Editing a nanobody against stage V sporulation protein G

A histidine projects from a helix of stage V sporulation protein G, our target from Bacillota, offering a ring that can both pack against a binder and hydrogen bond to it. All structures and outcomes here are predictions, with no experimental measurements behind them.

Target: MKQAPDPTLTSQRETLPMQVDVKIHSLHASGPVLADASVNLNGCFAIRGVKVVEGSNGPFVSMPSYKGRDGYKDICFPCTKEFHQQFHQAVLDAYQQTLAQIPQRQQEGQSQDAPPAPEMKM

Starting nanobody: QVQLQESGGGLVQAGGSLRLSCTTSGFYDEIFRLSWFRQAPGEEREFVGRIEVLFDVARYADSVKGRFTISRDNAKNTFYLQMNSLKTEDTAVYYCAADAYSDDDPYWGQGTQVTVSS

Predicted complex (target, then binder):
Amino acid sequence: MKQAPDPTLTSQRETLPMQVDVKIHSLHASGPVLADASVNLNGCFAIRGVKVVEGSNGPFVSMPSYKGRDGYKDICFPCTKEFHQQFHQAVLDAYQQTLAQIPQRQQEGQSQDAPPAPEMKM
Amino acid sequence: QVQLQESGGGLVQAGGSLRLSCTTSGFYDEIFRLSWFRQAPGEEREFVGRIEVLFDVARYADSVKGRFTISRDNAKNTFYLQMNSLKTEDTAVYYCAADAYSDDDPYWGQGTQVTVSS
């Protein structure tokens, strides 16, 4: 005889939205590492050693890692595509917001009143 | 169901070039990272480079930076490792490895031999 699971105990446990809170601790003017960050998940799990790094197609998020036998391995990582996109975007958004707080001359600095900067295309 | 198959290895003179291929099958949108590793006899497997597939960003070990390039052809479900300015110390069996969201462990190919003669 099969007994149905208690829906209250099993199926009604809500999937909590994953709250991703990012702190940018430092910005670097150049190099492969653009920023150091930490992430807090749901106010109850802290991840240190998250980095924003320069990649071939712009900044991307690097997880804390260690050098294992088979090269560098992430200590932790988003294991679903949806959360991977959410996590990545949350870190990049925090990075961009922190950049936006750099003095206004640098923010306005195209070819008008700023010192020469790398050319930005479209 | 996931399969990885490397090809393109062989013998090449120092200073030469080779392009390795890693053909993937049985994946939908589940590969989020593809890595290249190499192993010389009697040595530990060494990281060469990887591409973060979702974001199309590549990174490389210092020993190959500037000489090796990872690219992909989505239409052929194939990733490439372009190896330029090859050195004798690049001699190794080269492996591709894919990380998919549904599994904690990566999938590995069988490897392809690259031999660089002086």

Numbering is sequential along each chain, without an antibody scheme. The histidine is target His84, initially surrounded by binder Phe32 in CDR1, Leu54 and Phe55 in CDR2, and Tyr101 in CDR3. Each design edits the parent sequence, meaning the best binder so far.

Q: Could you say whether Phe32Val, Val57Leu and Tyr101Glu favour binding?

A: No, they are predicted to be very unfavourable. Binder Phe32 had packed against target Phe77 and His84, Val57 against target Gly55 and Phe60, and Tyr101 along target Cys79 to Lys81 and His84. No reliable placement remains, plausibly because the aromatic surfaces are gone.

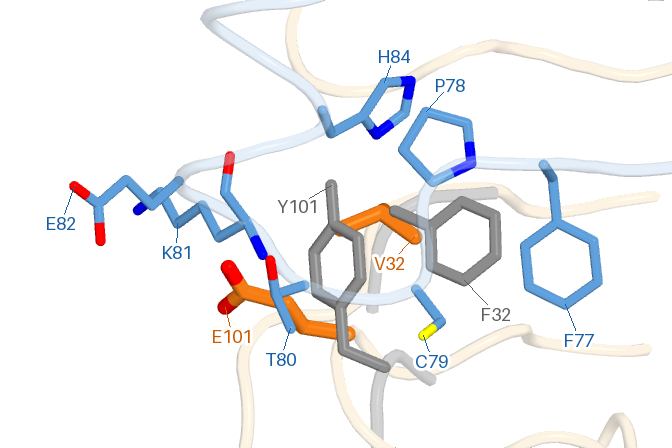
Tyr101Glu and Phe32Val overlaid on the parent pose, with old side chains gray, new ones orange, and target residues, including Phe77 and His84, blue. Dashes in these pictures mark polar contacts in a single prediction; the discussion ignores those that don't recur across predictions.

Q: How does predicted affinity change with Asp29Glu, Phe32Tyr, Val57Asn and Tyr101Asn?

A: It falls sharply, and the binding geometry becomes uncertain. Binder Asp29 had no stable contact, so suspicion falls on the other edits, particularly the small, polar asparagines replacing side chains that packed.

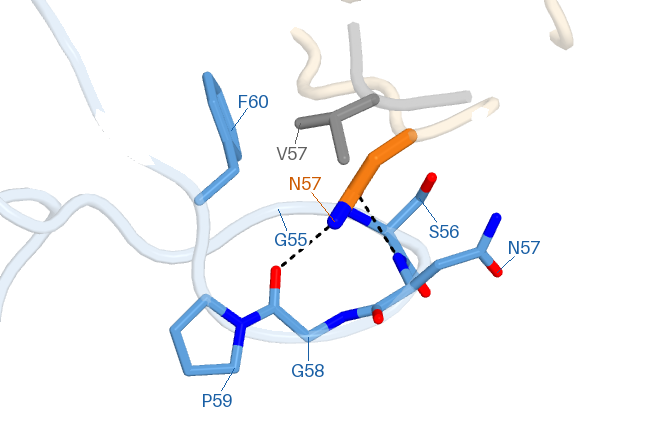
Val57Asn beside target Gly55 to Phe60.

Q: What are Arg59Ile and Tyr101His likely to do to binding?

A: Likely diminish it, with no dependable pose predicted. Binder Arg59 only grazed target Val53, Phe60 and Ser62. Histidine keeps a ring at 101, but may be too small to reproduce tyrosine's packing and hydrogen bond with target His84.

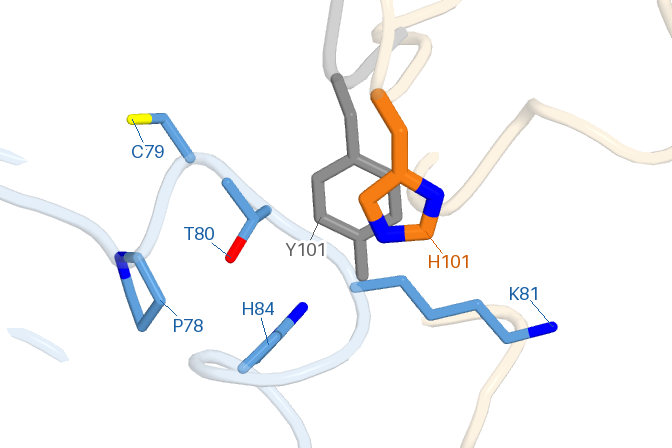
Tyr101His overlaid on the parent pose near target Lys81 and His84.

Q: Are Phe55Leu and Asp56Gly favourable changes?

A: No, the prediction is unfavourable, and the binder finds no clear position. Its Phe55 had rested against target His84 and His88, while its Asp56 backbone bonded to target Asn57. Leucine lacks the flat ring, and glycine may loosen CDR2.

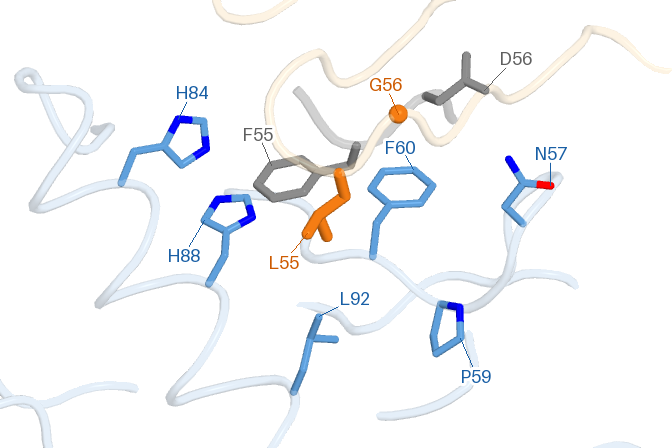
Phe55Leu and Asp56Gly near target Asn57, His84 and His88.

Q: What happens to predicted affinity with Asp29Ser, Arg50Thr, Asp56Asn and Tyr101Arg?

A: It drops steeply, leaving no trustworthy pose. Binder Asp29 and Arg50 had little or no contact. Arginine at 101 would replace a packing ring with positive charge near target Lys81, a possible source of repulsion.

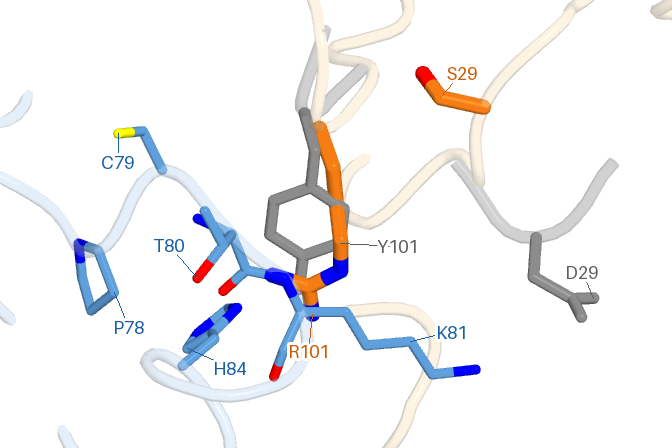
Tyr101Arg and Asp29Ser overlaid on the parent pose, with target Pro78 to Lys81 and His84.

Q: What should we expect from Phe32Trp, Phe55Tyr and Val57Ser?

A: Enhanced predicted binding, so this design becomes the parent sequence. Binder Trp32 meets target Phe77 and His84 with a larger ring, and Tyr55 hydrogen bonds to target His88 and, through its backbone, Asn57. Binder Ser57 swaps valine's contacts for hydrogen bonds to the backbone of target Ser56 and Asn57. Elsewhere, binder Glu30 gains a salt bridge with target Lys81, while binder Asp56 loses its bond. The new hydroxyls appear well matched, though no edit can claim sole credit.

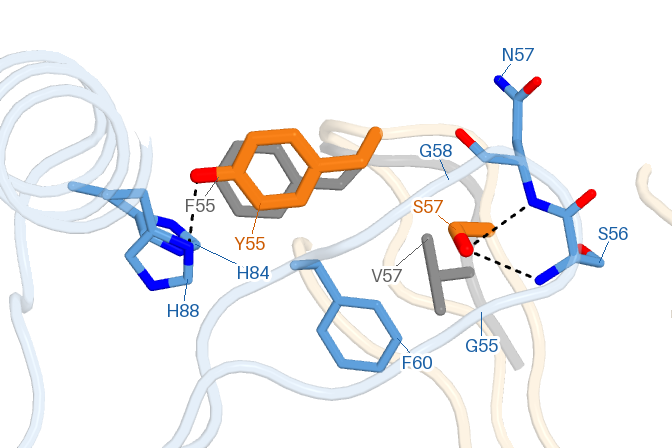
Val57Ser and Phe55Tyr near target Ser56, Asn57 and His88.

Q: Would Arg33Lys, Leu54Asp and Ala58Ser favour binding?

A: No, they are computed to be unfavourable. Binder Lys33 preserves the salt bridge to target Asp74, and Ser58 adds a hydrogen bond to target Ser56. However, the pose shifts, and binder Asp54 hardly reaches the helix where leucine packed against target Lys81, His84 and Gln85. That loss may outweigh the gains.

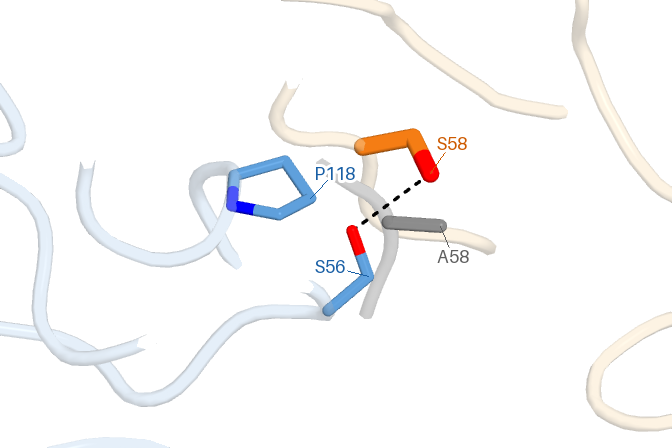
Ala58Ser with target Ser56 and Pro118.

Q: How does predicted affinity respond to Ala58Thr and Ser102Tyr?

A: It rises, and both edits are carried forward. Binder Tyr102 retains the backbone pairing with target Cys79, adding packing against target Thr80 and a hydrogen bond to Glu82. The pose shifts, bringing binder Tyr55 onto target Phe60, while binder Thr58 keeps only part of alanine's bonding to target Ser56. Broader aromatic coverage is a plausible explanation.

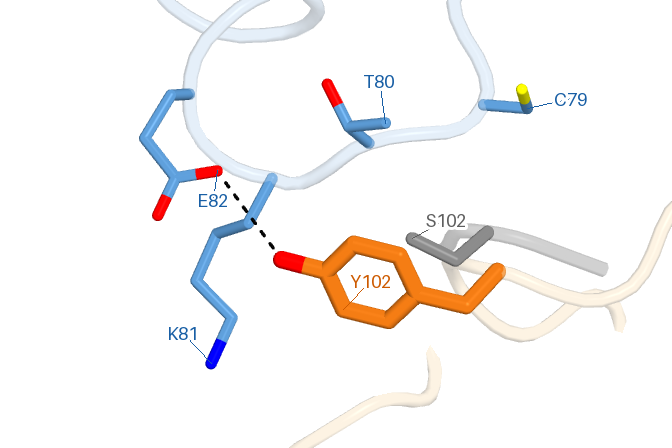
Ser102Tyr near target Cys79 to Glu82, with the old binder overlaid on the new pose.

Q: What are Glu30Tyr, Tyr102Ile and Asp104Ala likely to do?

A: Greatly diminish predicted binding. Binder position 30 has no stable contact in this parent or the variant, and 104 stays marginal. Binder Ile102 loses all of tyrosine's contacts, even the backbone bond to target Cys79, making it the likeliest cause.

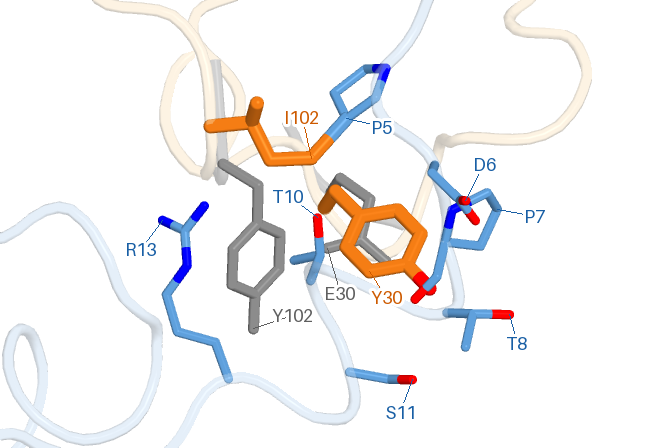
Tyr102Ile and Glu30Tyr with target residues including Pro5, Thr10 and Arg13.

Q: Could you say whether Tyr28Phe, Leu54Asn, Asp104Pro and Pro106Asp are favourable?

A: Yes, they are predicted to be favourable, and all join the parent sequence. In CDR3, Asp106 forms a salt bridge with target Lys73 where proline had no steady partner, which may explain the gain. Binder position 28 stays out of contact, while 104 and, by now, 54 only skim the target. Binder Tyr55 gains packing against target Pro59, although binder Tyr101 loses its hydrogen bond.

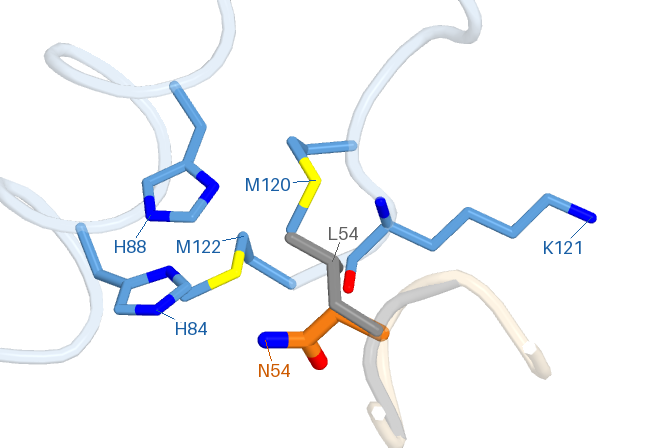
Leu54Asn with target His84, His88 and Met120 to Met122.

Q: How does predicted affinity change with Tyr55Leu, Asp56Tyr and Tyr101Trp?

A: It falls sharply, and no convincing complex emerges. Binder Asp56 was peripheral, but Tyr55 nestled among target Pro59, Phe60, His88 and Leu92, bonding to His88 and the Val61 backbone. Leucine's side chain cannot make those bonds, and tryptophan may fit poorly at 101.

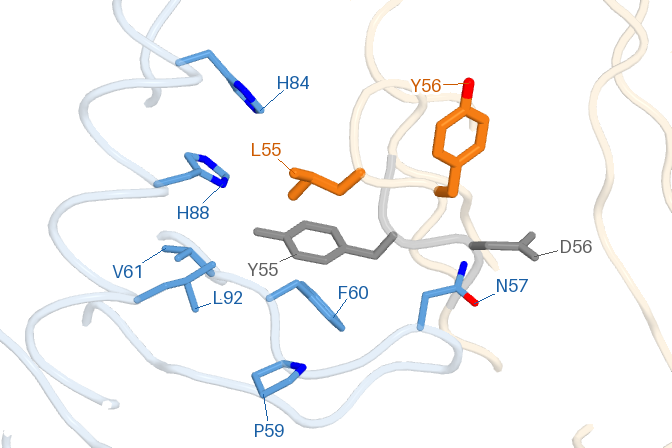
Tyr55Leu and Asp56Tyr near target Pro59 to Val61, His88 and Leu92.

Q: What is the likely effect of Asn54Phe, Arg59Ile and Tyr101Ser?

A: Much weaker predicted binding, without a settled pose. Binder Asn54 and Arg59 had little contact to lose, whereas serine at 101 seems too short to cover target Thr80, Lys81 and His84.

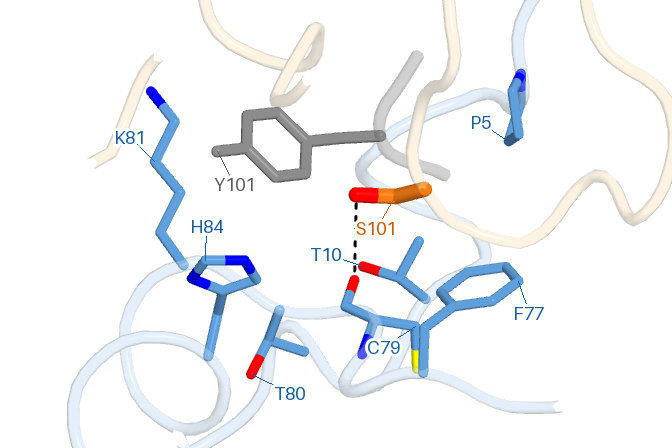
Tyr101Ser near target Thr80, Lys81 and His84.

Q: Do Thr58Ser and Tyr101Met favour binding?

A: No, they are modelled as very unfavourable, with placement uncertain. Binder Thr58 bonded to target Ser56, as serine also did in an earlier design. This points toward Met101, which is hydrophobic but lacks a rigid ring to lay against the target helix.

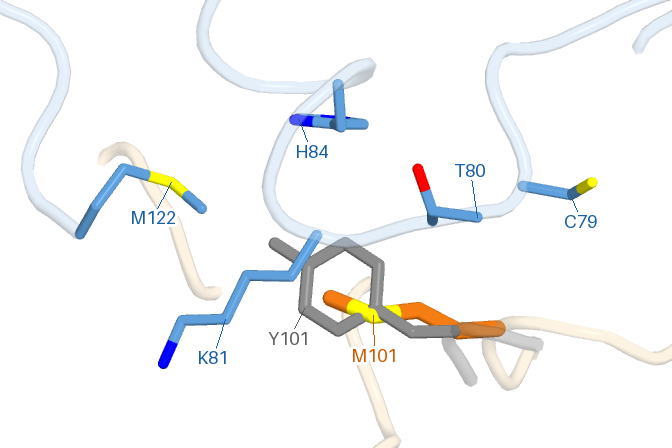
Tyr101Met near target Cys79 to Lys81 and His84.

Q: What happens to predicted affinity with Trp32Leu and Arg33Lys?

A: It falls. Binder Leu32 still meets target Phe77 and His84, and Lys33 still pairs with target Asp74, so these contacts do not explain the decline. Leucine's smaller surface may matter, as may binder Tyr55 slipping off target Pro59.

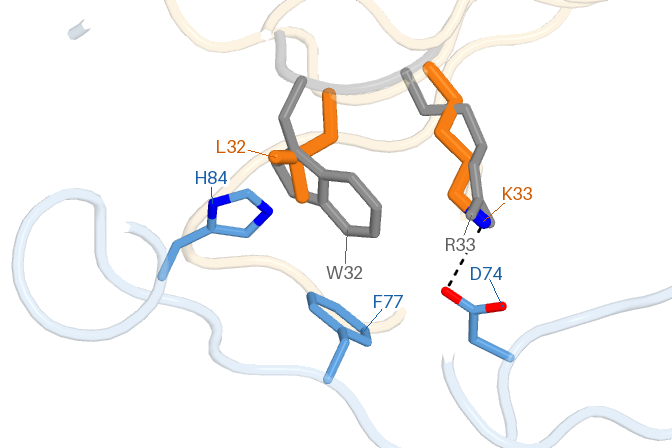
Trp32Leu and Arg33Lys near target Asp74, Phe77 and His84.

Q: What should we expect from Asn54Arg, Tyr55Asn, Thr58Arg and Asp103Ser?

A: Greatly diminished predicted binding, and no reliable arrangement. Binder Asn54 and Asp103 made little or no contact. Asparagine at 55 probably cannot fill the space between target Phe60 and His88, and arginine at 58 removes the hydroxyl that bonded to target Ser56.

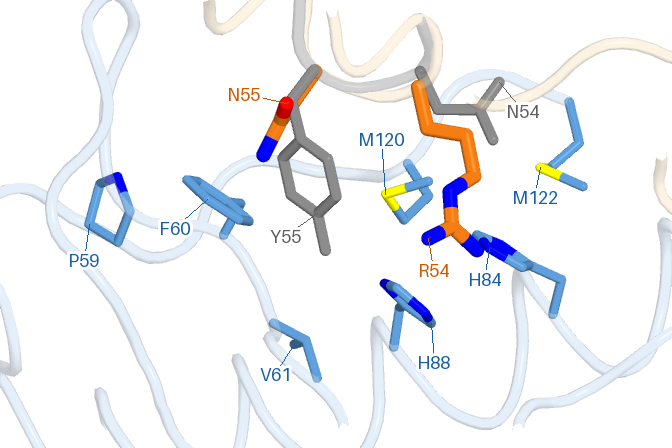
Tyr55Asn and Asn54Arg overlaid on the parent pose near target Phe60, His84 and His88.

Q: Are Glu52Asp and Asp56Ser favourable changes?

A: No, the prediction is very unfavourable. Binder Ser56 brushes the target loop much as aspartate did. Binder Asp52 keeps glutamate's charge but loses its packing against target Phe60, suggesting that reach matters. Binder Tyr55 also leaves target Pro59.

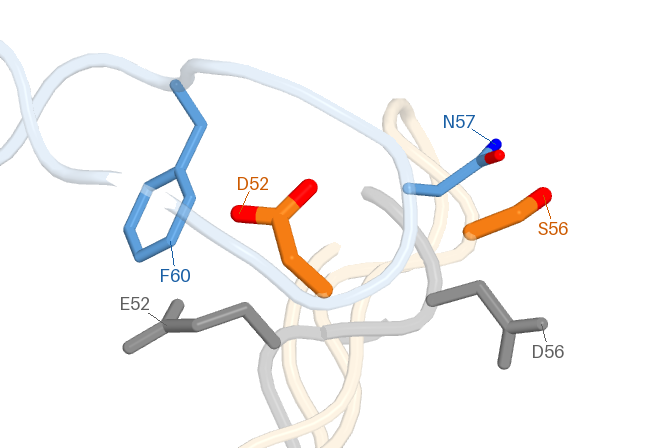
Asp56Ser and Glu52Asp with target Asn57 and Phe60.

Q: How does predicted affinity respond to Asn54Gln, Thr58Phe, Tyr102Met and Asp106Glu?

A: It drops steeply. Binder Gln54 remains peripheral, Met102 still contacts target Cys79 and Thr80, and Glu106 still pairs with target Lys73. Binder Phe58 loses threonine's side-chain bond to target Ser56, and binder Tyr55 parts from target Pro59, but these changes only partly explain so large a drop.

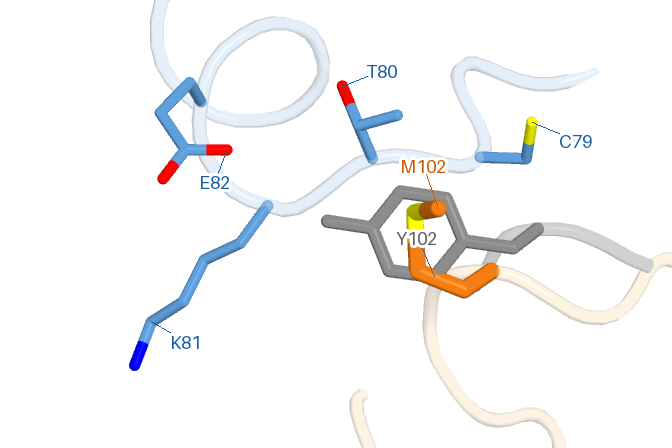
Tyr102Met near target Cys79 to Glu82.

The best design overall carries Tyr28Phe, Phe32Trp, Leu54Asn, Phe55Tyr, Val57Ser, Ala58Thr, Ser102Tyr, Asp104Pro and Pro106Asp. It is predicted to bind far better than the start, with moderate confidence in its interface.

Final nanobody: QVQLQESGGGLVQAGGSLRLSCTTSGFFDEIWRLSWFRQAPGEEREFVGRIEVNYDSTRYADSVKGRFTISRDNAKNTFYLQMNSLKTEDTAVYYCAADAYYDPDDYWGQGTQVTVSS

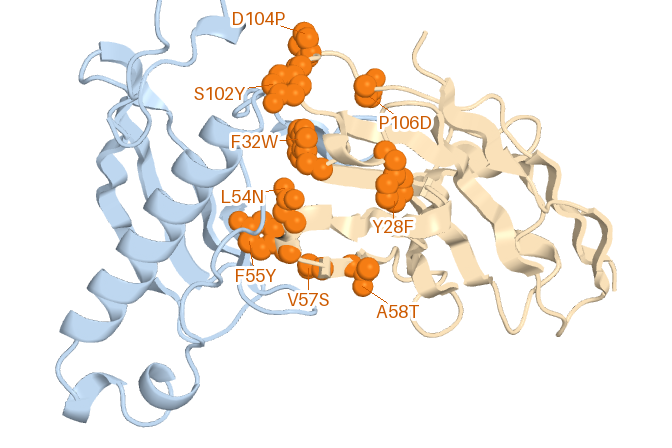
The final complex, with the target pale blue, the binder pale orange, and side chains that differ from the start as orange spheres.

For this target, the predictions favour aromatic binder residues around the helix: Trp32 against target Phe77 and His84, Tyr101 against target Thr80, Lys81 and His84, and Tyr102 over target Thr80 with its backbone paired to Cys79. Binder Tyr55 supplies both a ring and hydrogen bonds among target Pro59, Phe60, Val61, His88 and Leu92.

Around these, they favour small hydroxyl side chains at binder 57 and 58 for target Ser56, and the reach of binder Glu52 for target Phe60. Charges are complementary, with binder Arg33, Glu44 and Asp106 pairing with target Asp74, Arg69 and Lys73 respectively, while framework Phe37, Arg45 and Trp108 rest against target Asp70.

The predictions argue against replacing binder Tyr101, removing the rings at 32, 55 or 102, or shortening Glu52. Because edits always came in groups, each preference is an inference, best supported at 101, where every design lacking tyrosine loses a dependable pose.